# Changing an antibody Fv against a LysR-type protein

The surface covered by this Fv was mostly helical, joining the target's N-terminal stretch to its C-terminal helix and tail. The target was an HTH lysR-type domain-containing protein from Saccharospirillaceae, possibly just one domain of it.

Target: MIDLNLYRVFDAVYRERNLTLAGRRLGVSQPAVSNALGRLRSHYNDPLFIRRGREMRPTALAERIVPTVQQALMMLGETLEPGR

Starting Fv: VH: EVQLVESGAEVKKPGASVKVSCKASGYTFTSYLMHWVRQAPGQRLEWMGWIFPKRGVTKYSQKFQDRVTITRDTSASTAYMELSSLRSEDTAIYYCARTKLPIPKSDGSLFLGGIDYWGQGTLVTVSS VL: QSALTQPASVSGSPGQSITISCTGTSSDVGYLDSVSWFQQHPGKAPKLMLYDVSKRPSGVSSRFSGSKSGNTASLTISGLQAEDEADYYCSSLTNDLTWVFGGGTKLTVL

Computed backbone of the complex, before any changes:
């Protein structure tokens, strides 16, 4: 079952373009980020982010869903920087 | 088995308030939205609002936002709807119902899992 | 005031197919990308028949199908049966994550 924590990971990877930095932003390990991304990849049948050197570049599908992911997180009170 | 069990029927006078409860079981209460929907006799379904129990965030129909308060107790897996300043036109059956959290689809729209489980309904009668 | 408009009633004979429409009447509901359909028998809670336009929950007969074109969604019931006589409601998500219901359609099986 897909849950909001997976989308929080998606948003963090999108903003940071780096799995380790996304983990630091969320307060979780890089393996936890990688696991969550793997579950999203299976759900969408798409890589969502492709390694390009040290950067994780979003795919066309990832770019298409980002606004909807971010809107849903904001409206449900699950933004990455609550209280800001 | 998913179940939503609502509190019993209520009879109220105009100007009073009513608080209906909805106890959830058979699923993770904090992982789904809980809706409140009412239906006056012979009338259409009216959406009143939802709560996200994990965060306590609510969204209300513009029609009801001044009189409705939706809350929850996560330790009891229970949602509540309170409607104040009751009038005779508030006589209706009040349902709680759940839906999955909205999920982004590949085309950028939102997938909704549907409002798949409903409480049995609570009749609230407002009469003088 | 409904952002979703349904015919007040439709009728059909056993064995026939019927279609119930649901038309978005304001920009708040967009092109009905997330329409659900509910069946309601007298005295009962609504039952989800279709969601996300055309997906059926487990246990719902394949006689119930859904589609959309533009700002109109459709529920089609094939092989009409007496127990299909009920009220049918469409619902949709709005742009700000609120829900609306259509006015309902009474289906009579003659």
């Amino acid at each position: 079952m897909i849950d909001l924590n997976l989308y929080r990971v998606f948003d963090a990877v999108y903003r940071e373009r780096n799995l380790t930095l996304a983990g630091r932003r969320l307060g979780v390990s890089q393996p936890a980020v990688s696991n969550a991304l793997g579950r999203l990849r299976s759900h969408y049948n798409d890589p969502l982010f492709i390694r390009r050197g040290r950067e994780m570049r979003p795919t066309a599908l990832a770019e298409r869903i980002v606004p909807t992911v971010q809107q849903a997180l904001m409206m449900l009170g699950e933004t990455l920087e609550p209280g800001r | 088995e998913v179940q939503l069990v609502e509190s019993g029927a209520e009879v109220k006078k105009p100007g009073a308030s009513v608080k209906v409860s909805c106890k959830a079981s058979g699923y993770t209460f904090t992982s789904y939205l809980m809706h409140w929907v009412r239906q006056a006799p012979g009338q259409r379904l009216e959406w009143m609002g939802w709560i996200f129990p994990k965060r306590g965030v609510t969204k209300y129909s513009q029609k009801f936002q001044d009189r409705v308060t939706i809350t929850r107790d996560t330790s009891a897996s229970t949602a509540y709807m309170e409607l104040s300043s009751l009038r005779s036109e508030d006589t209706a059956i009040y349902y709680c119902a759940r839906t999955k959290l909205p999920i982004p689809k590949s085309d950028g729209s939102l997938f909704l899992g549907g409002i798949d489980y409903w409480g049995q309904g609570t009749l609230v009668t407002v009469s003088s | 005031q409904s952002a979703l408009t349904q015919p007040a009633s439709v009728s059909g004979s056993p064995g026939q197919s019927i279609t119930i429409s649901c038309t978005g009447t304001s920009s708040d509901v967009g092109y009905l990308d997330s329409v659900s359909w509910f069946q309601q028998h007298p005295g009962k809670a609504p039952k989800l028949m279709l969601y996300d336009v055309s997906k059926r929950p487990s246990g719902v007969s394949s006689r119930f199908s859904g589609s959309k074109s533009g700002n109109t969604a459709s529920l089609t019931i094939s092989g009409l049966q007496a127990e299909d006589e009920a009220d049918y409601y469409c619902s949709s998500l709005t742009n700000d994550l609120t829900w609306v219901f259509g006015g309902g359609t009474k289906l009579t099986v003659l």

HC and LC denote the binder's heavy and light chains, each numbered sequentially. Every structure and binding effect here was computed, not measured. Each step modified the baseline, meaning the best design so far.

## Step 1: HC F52Q/P104V/L110M

HC F52 lay against target L4, L76 and E78, P104 against target Y7, T68 and V69, and L110 against target T68. The variant was predicted to bind better and became the baseline.

V104 kept proline's backbone hydrogen bond to target Y44, added one to Y7 and reached I65. M110 extended to target Q71 and A72, and LC Y31 hydrogen-bonded to target Q71. Unlike proline, valine has a backbone NH to donate. These gains perhaps outweighed Q52's loss of contact.

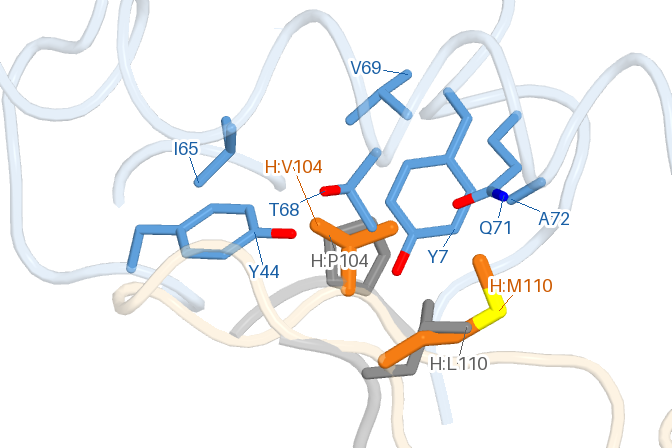
HC P104V/L110M near target Y7, Y44, T68 and A72, with old side chains gray, new ones orange and target residues blue. Each close-up shows one of several predicted models, with close polar atoms joined by dashes; the description keeps to bonds found in a majority of the models.

## Step 2: HC S106P/D107G, LC Y31L

HC S106 touched target L61 and hydrogen-bonded through its backbone to R64, which HC D107 grazed. LC Y31 bonded to target Q71. The changes destabilized the modelled complex and were dropped.

P106 kept the backbone bond but traded target L61 for Y44, while L31 lost contact. Losing the tyrosine's bond or altering loop flexibility may have hurt.

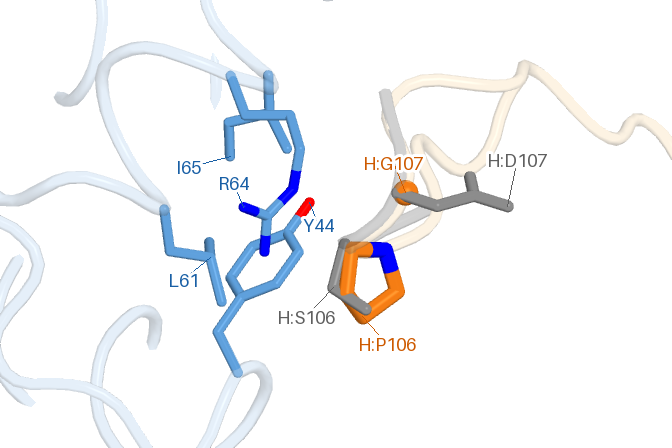
HC S106P/D107G beside target Y44, L61 and R64.

## Step 3: HC Y32R/S109A, LC L97I

HC Y32 had no stable contact, HC S109 brushed target T68, and LC L97 rested on target M74 and M75. The result was a weaker predicted binder, so the baseline stayed.

I97 retained only target M75. HC L101 moved from target L76 to D3, and HC K54 approached target R8. Reduced hydrophobic packing and charge repulsion were plausible causes.

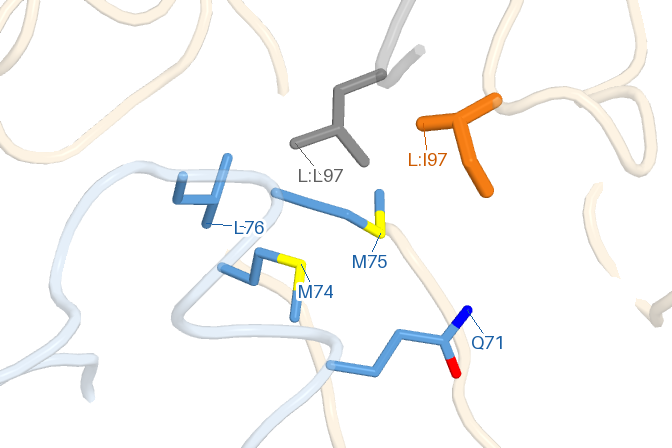
LC L97I near target M74 and M75.

## Step 4: HC Q52Y/S109T, LC L97M

HC Q52 made no lasting contact, HC S109 grazed target T68, and LC L97 covered target M74 and M75. Predicted affinity increased, and all three changes were carried forward.

Y52 packed against target L4, L76 and E78 and hydrogen-bonded to E78. HC W50 and V57 closed onto target L76, and HC K54 formed a salt bridge with E78, although LC Y31 lost its bond. M97 held M75. Tyrosine's ring and hydroxyl probably suited this hydrophobic patch with an acidic edge.

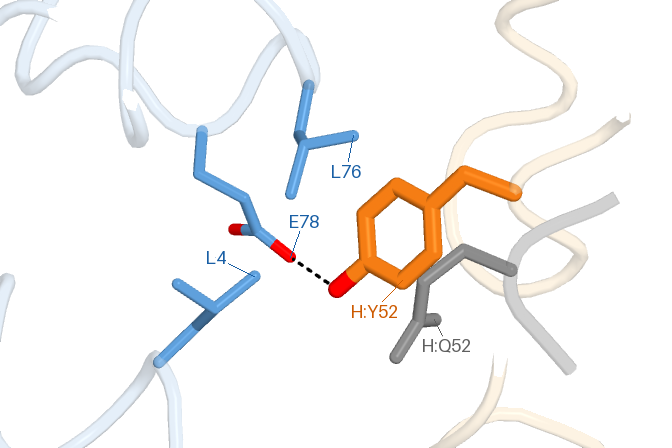
HC Q52Y with target L4, L76 and E78.

## Step 5: HC Y52R/V104F

HC Y52 covered target L4, L76 and E78, while V104 sat among target Y7, I65, T68 and V69. The variant was expected to grip far more loosely than the baseline and was discarded.

No reliable pose emerged. Arginine may have suited the leucines poorly, or phenylalanine overfilled the pocket.

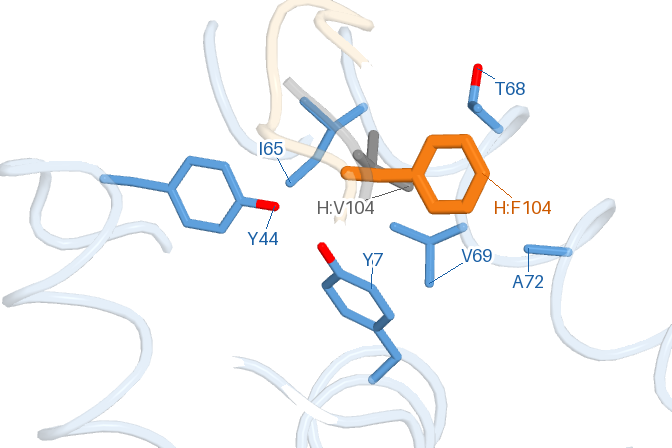
HC V104F overlaid on the earlier pose, near target Y7, Y44 and V69.

## Step 6: HC R55T/P102L/V104S

HC R55 formed a salt bridge with target E78, P102 lay on target A72 and L76, and V104 filled the pocket by target Y7. The changes produced much looser computed binding and were dropped.

The Fv docked differently, with T55 and L102 out of contact and S104 just reaching target R41. Removing charged and hydrophobic anchors together probably undid the pose.

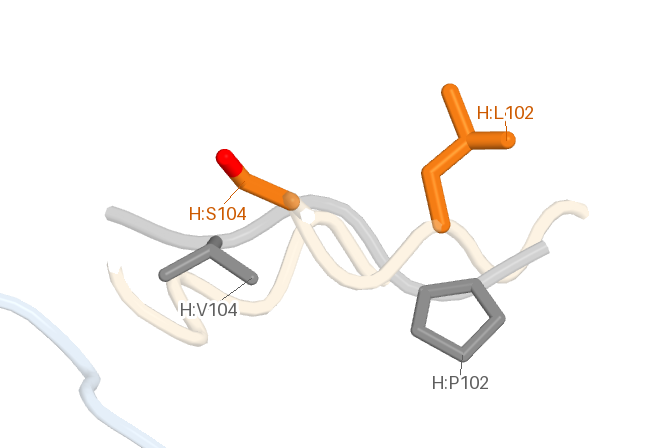
HC V104S/P102L, with the old binder overlaid on the new pose and no target residue close enough to draw.

## Step 7: HC L101W/V104Q

HC L101 touched target L4, and V104 held backbone bonds to target Y7 and Y44. This pair was predicted to bind far worse and was set aside.

The placement was too uncertain to read contacts. Tryptophan's bulk or a polar amide in a largely hydrophobic pocket could have been responsible.

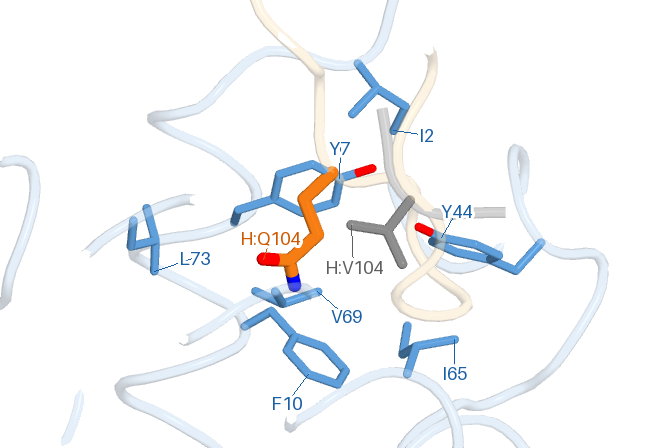
HC V104Q overlaid on the earlier pose, among target Y7, F10, I65 and V69.

## Step 8: HC Y52F/V57I/V104A

HC Y52 and V57 both met target L76, with Y52 also bonding to E78, while V104 occupied its pocket. The modelled complex was greatly destabilized, and the baseline stood.

F52 kept only target L4, and I57 merely skimmed M75 and L76. A104 preserved the backbone bonds but packed against target T68 alone, suggesting that those bonds needed side-chain packing around them.

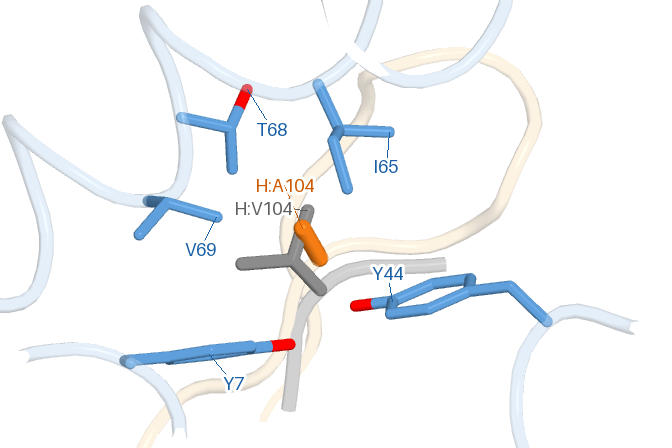
HC V104A near target Y7, Y44, I65, T68 and V69.

## Step 9: HC Y52W/G108Q/M110T

HC Y52 bonded to target E78, G108's backbone bonded to target T68, and M110 lay along target T68, Q71 and A72. These changes left a much weaker predicted binder and were not kept.

In a different pose, W52 and T110 lost contact and Q108's backbone bonded to target R51. The original arrangement may have needed glycine's flexibility, methionine's reach or tyrosine's fit.

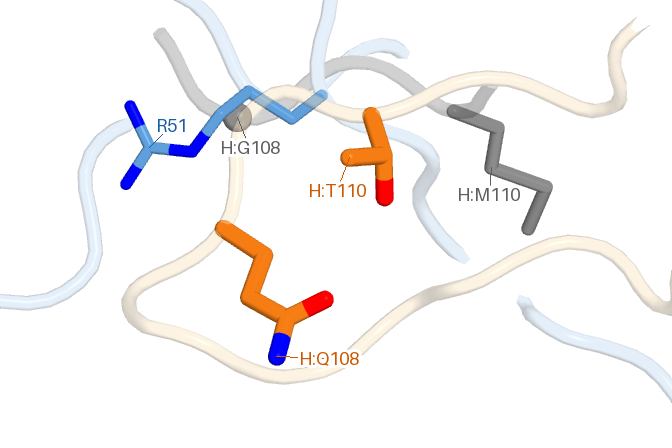
HC G108Q/M110T near target R51, with the old binder overlaid on the new pose.

## Step 10: HC R55K/L101W/P102K

HC R55 paired with target E78, L101 touched target L4, and P102 covered target A72 and L76. Predicted affinity fell sharply, so the changes were dropped.

The Fv relocated, with K55 brushing target S42 and N45, W101 on target P47, and K102 free. Lysine at 102 likely mismatched the nonpolar surface, though its effect was not isolated.

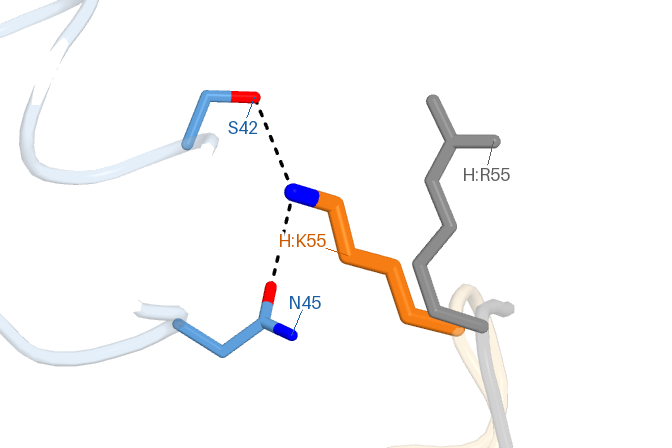
HC R55K near target S42 and N45, with the old binder overlaid on the new pose.

## Step 11: HC L33A/W50R/V57E

HC W50 and V57 pressed against target L76, which L33 lightly touched. The expected grip was far looser, and the baseline remained.

The pose shifted. A33 lost contact, R50 bonded to target L76's backbone, and E57 approached the like-charged target E78, which lost its bonds to HC Y52 and K54. Replacing the leucine's hydrophobic cover with charges probably disrupted both sites.

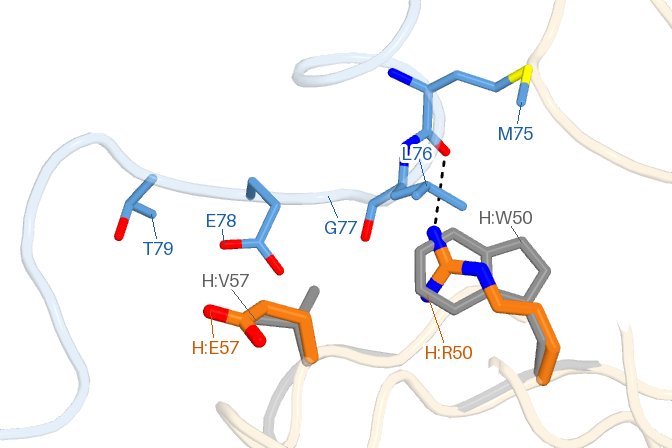
HC V57E/W50R near target L76 and E78, with the old binder overlaid on the new pose.

## Step 12: HC V57I/P102S/D107N

HC V57 and P102 flanked target L76, and D107 grazed target R64. Computed binding was much looser, and the variant was discarded.

No dependable pose was found. Serine may have sacrificed proline's packing and rigidity, but the other changes could also have contributed.

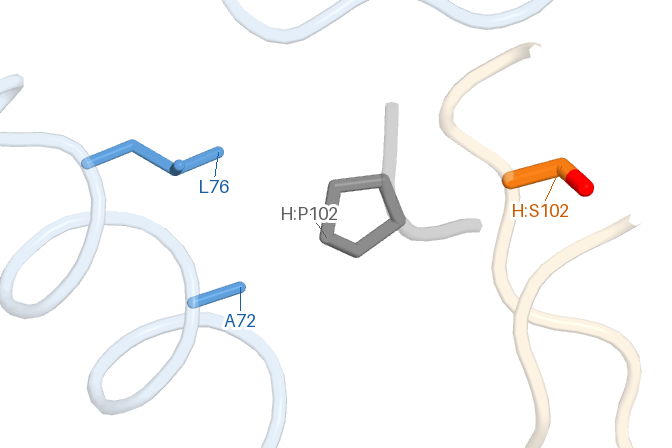
HC P102S overlaid on the earlier pose, beside target A72 and L76.

## Step 13: HC R55H/V104I/S106Y

HC R55 was salt-bridged to target E78, V104 sat by target Y7, and S106's backbone bonded to target R64. The variant was predicted to bind far worse and was dropped.

Yet I104 kept valine's contacts, Y106 added target Y44 and L61, and H55 hydrogen-bonded to E78. The salt bridge and HC M110's contact with target A72 disappeared, but the contacts did not explain so large a decline.

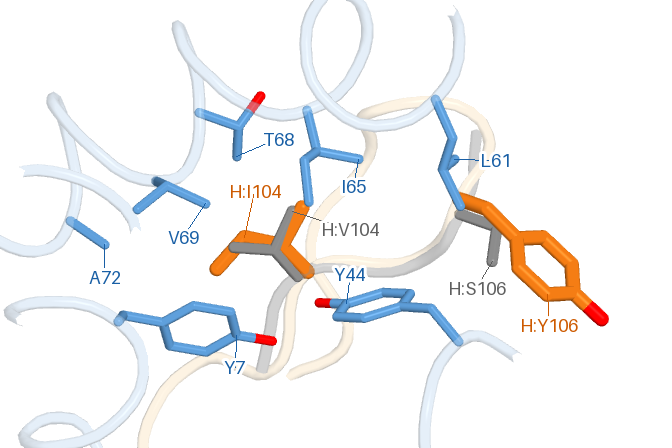
HC V104I/S106Y near target Y7, Y44, L61 and I65.

## Step 14: HC R55E/P102I/V104F

HC R55 paired with target E78, P102 touched target A72 and L76, and V104 packed by target Y7. The changes strongly destabilized the predicted complex and were not retained.

No credible pose remained. Glutamate could have repelled target E78, and the larger side chains could have crowded the helix.

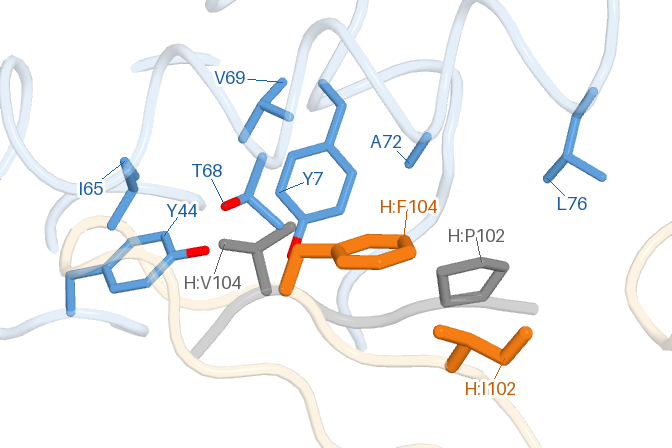
HC V104F/P102I overlaid on the earlier pose, near target Y7, A72 and L76.

## Step 15: HC T109S, LC Y31Q

HC T109 only skimmed target T68, and LC Y31 had no persistent contact. The pair gave a stronger predicted binder and became the baseline.

S109 still skimmed T68 and Q31 remained out of contact, so the contacts left the gain unexplained.

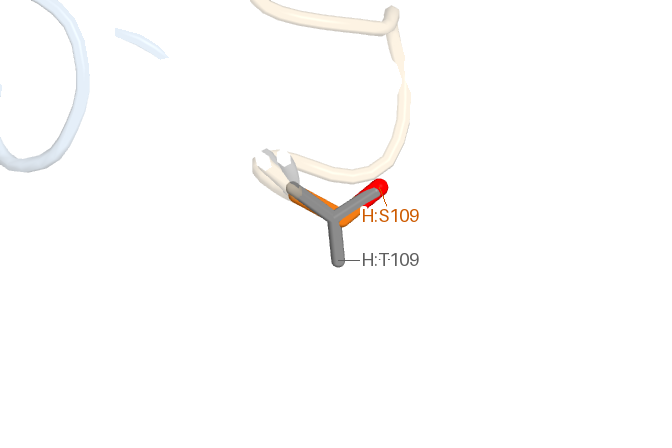
HC T109S, with no target residue close enough to draw.

## What the predictions favor

Step 15 gave the best design, predicted to bind far better than the start, with a confidently modelled interface. It carried HC F52Y/P104V/L110M and LC Y31Q/L97M.

Final Fv: VH: EVQLVESGAEVKKPGASVKVSCKASGYTFTSYLMHWVRQAPGQRLEWMGWIYPKRGVTKYSQKFQDRVTITRDTSASTAYMELSSLRSEDTAIYYCARTKLPIVKSDGSMFLGGIDYWGQGTLVTVSS VL: QSALTQPASVSGSPGQSITISCTGTSSDVGQLDSVSWFQQHPGKAPKLMLYDVSKRPSGVSSRFSGSKSGNTASLTISGLQAEDEADYYCSSLTNDMTWVFGGGTKLTVL

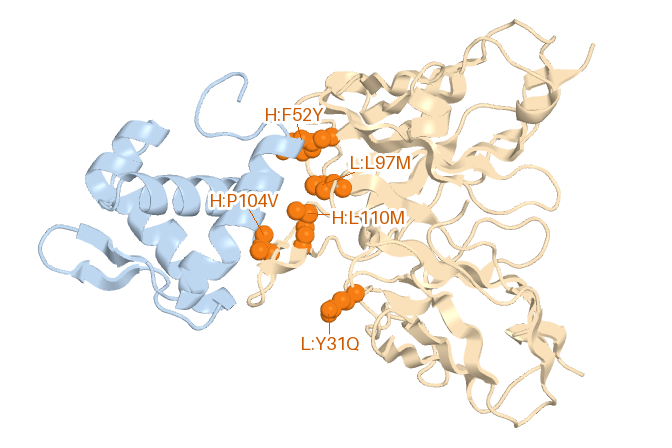
The final complex, with the target pale blue, the binder pale orange and changed side chains as orange spheres.

No change was tested alone, so these preferences are inferences. In CDR-H3, the predictions favored a compact hydrophobic valine at HC 104, packed among target Y7, I65, T68 and V69 and backbone-bonded to Y7 and Y44. HC S106 and G108 supplied further backbone bonds, and M110 reached along the helix to target A72.

Around target L4, M75 and L76, they favored nonpolar cover from HC W50, Y52, V57, L101 and P102 and LC M97. Target E78 was best served by HC Y52's hydroxyl and the positive charges of HC K54 and R55.

The models argued against charged side chains facing target L76, acids near target E78, and larger, smaller or polar replacements for HC V104.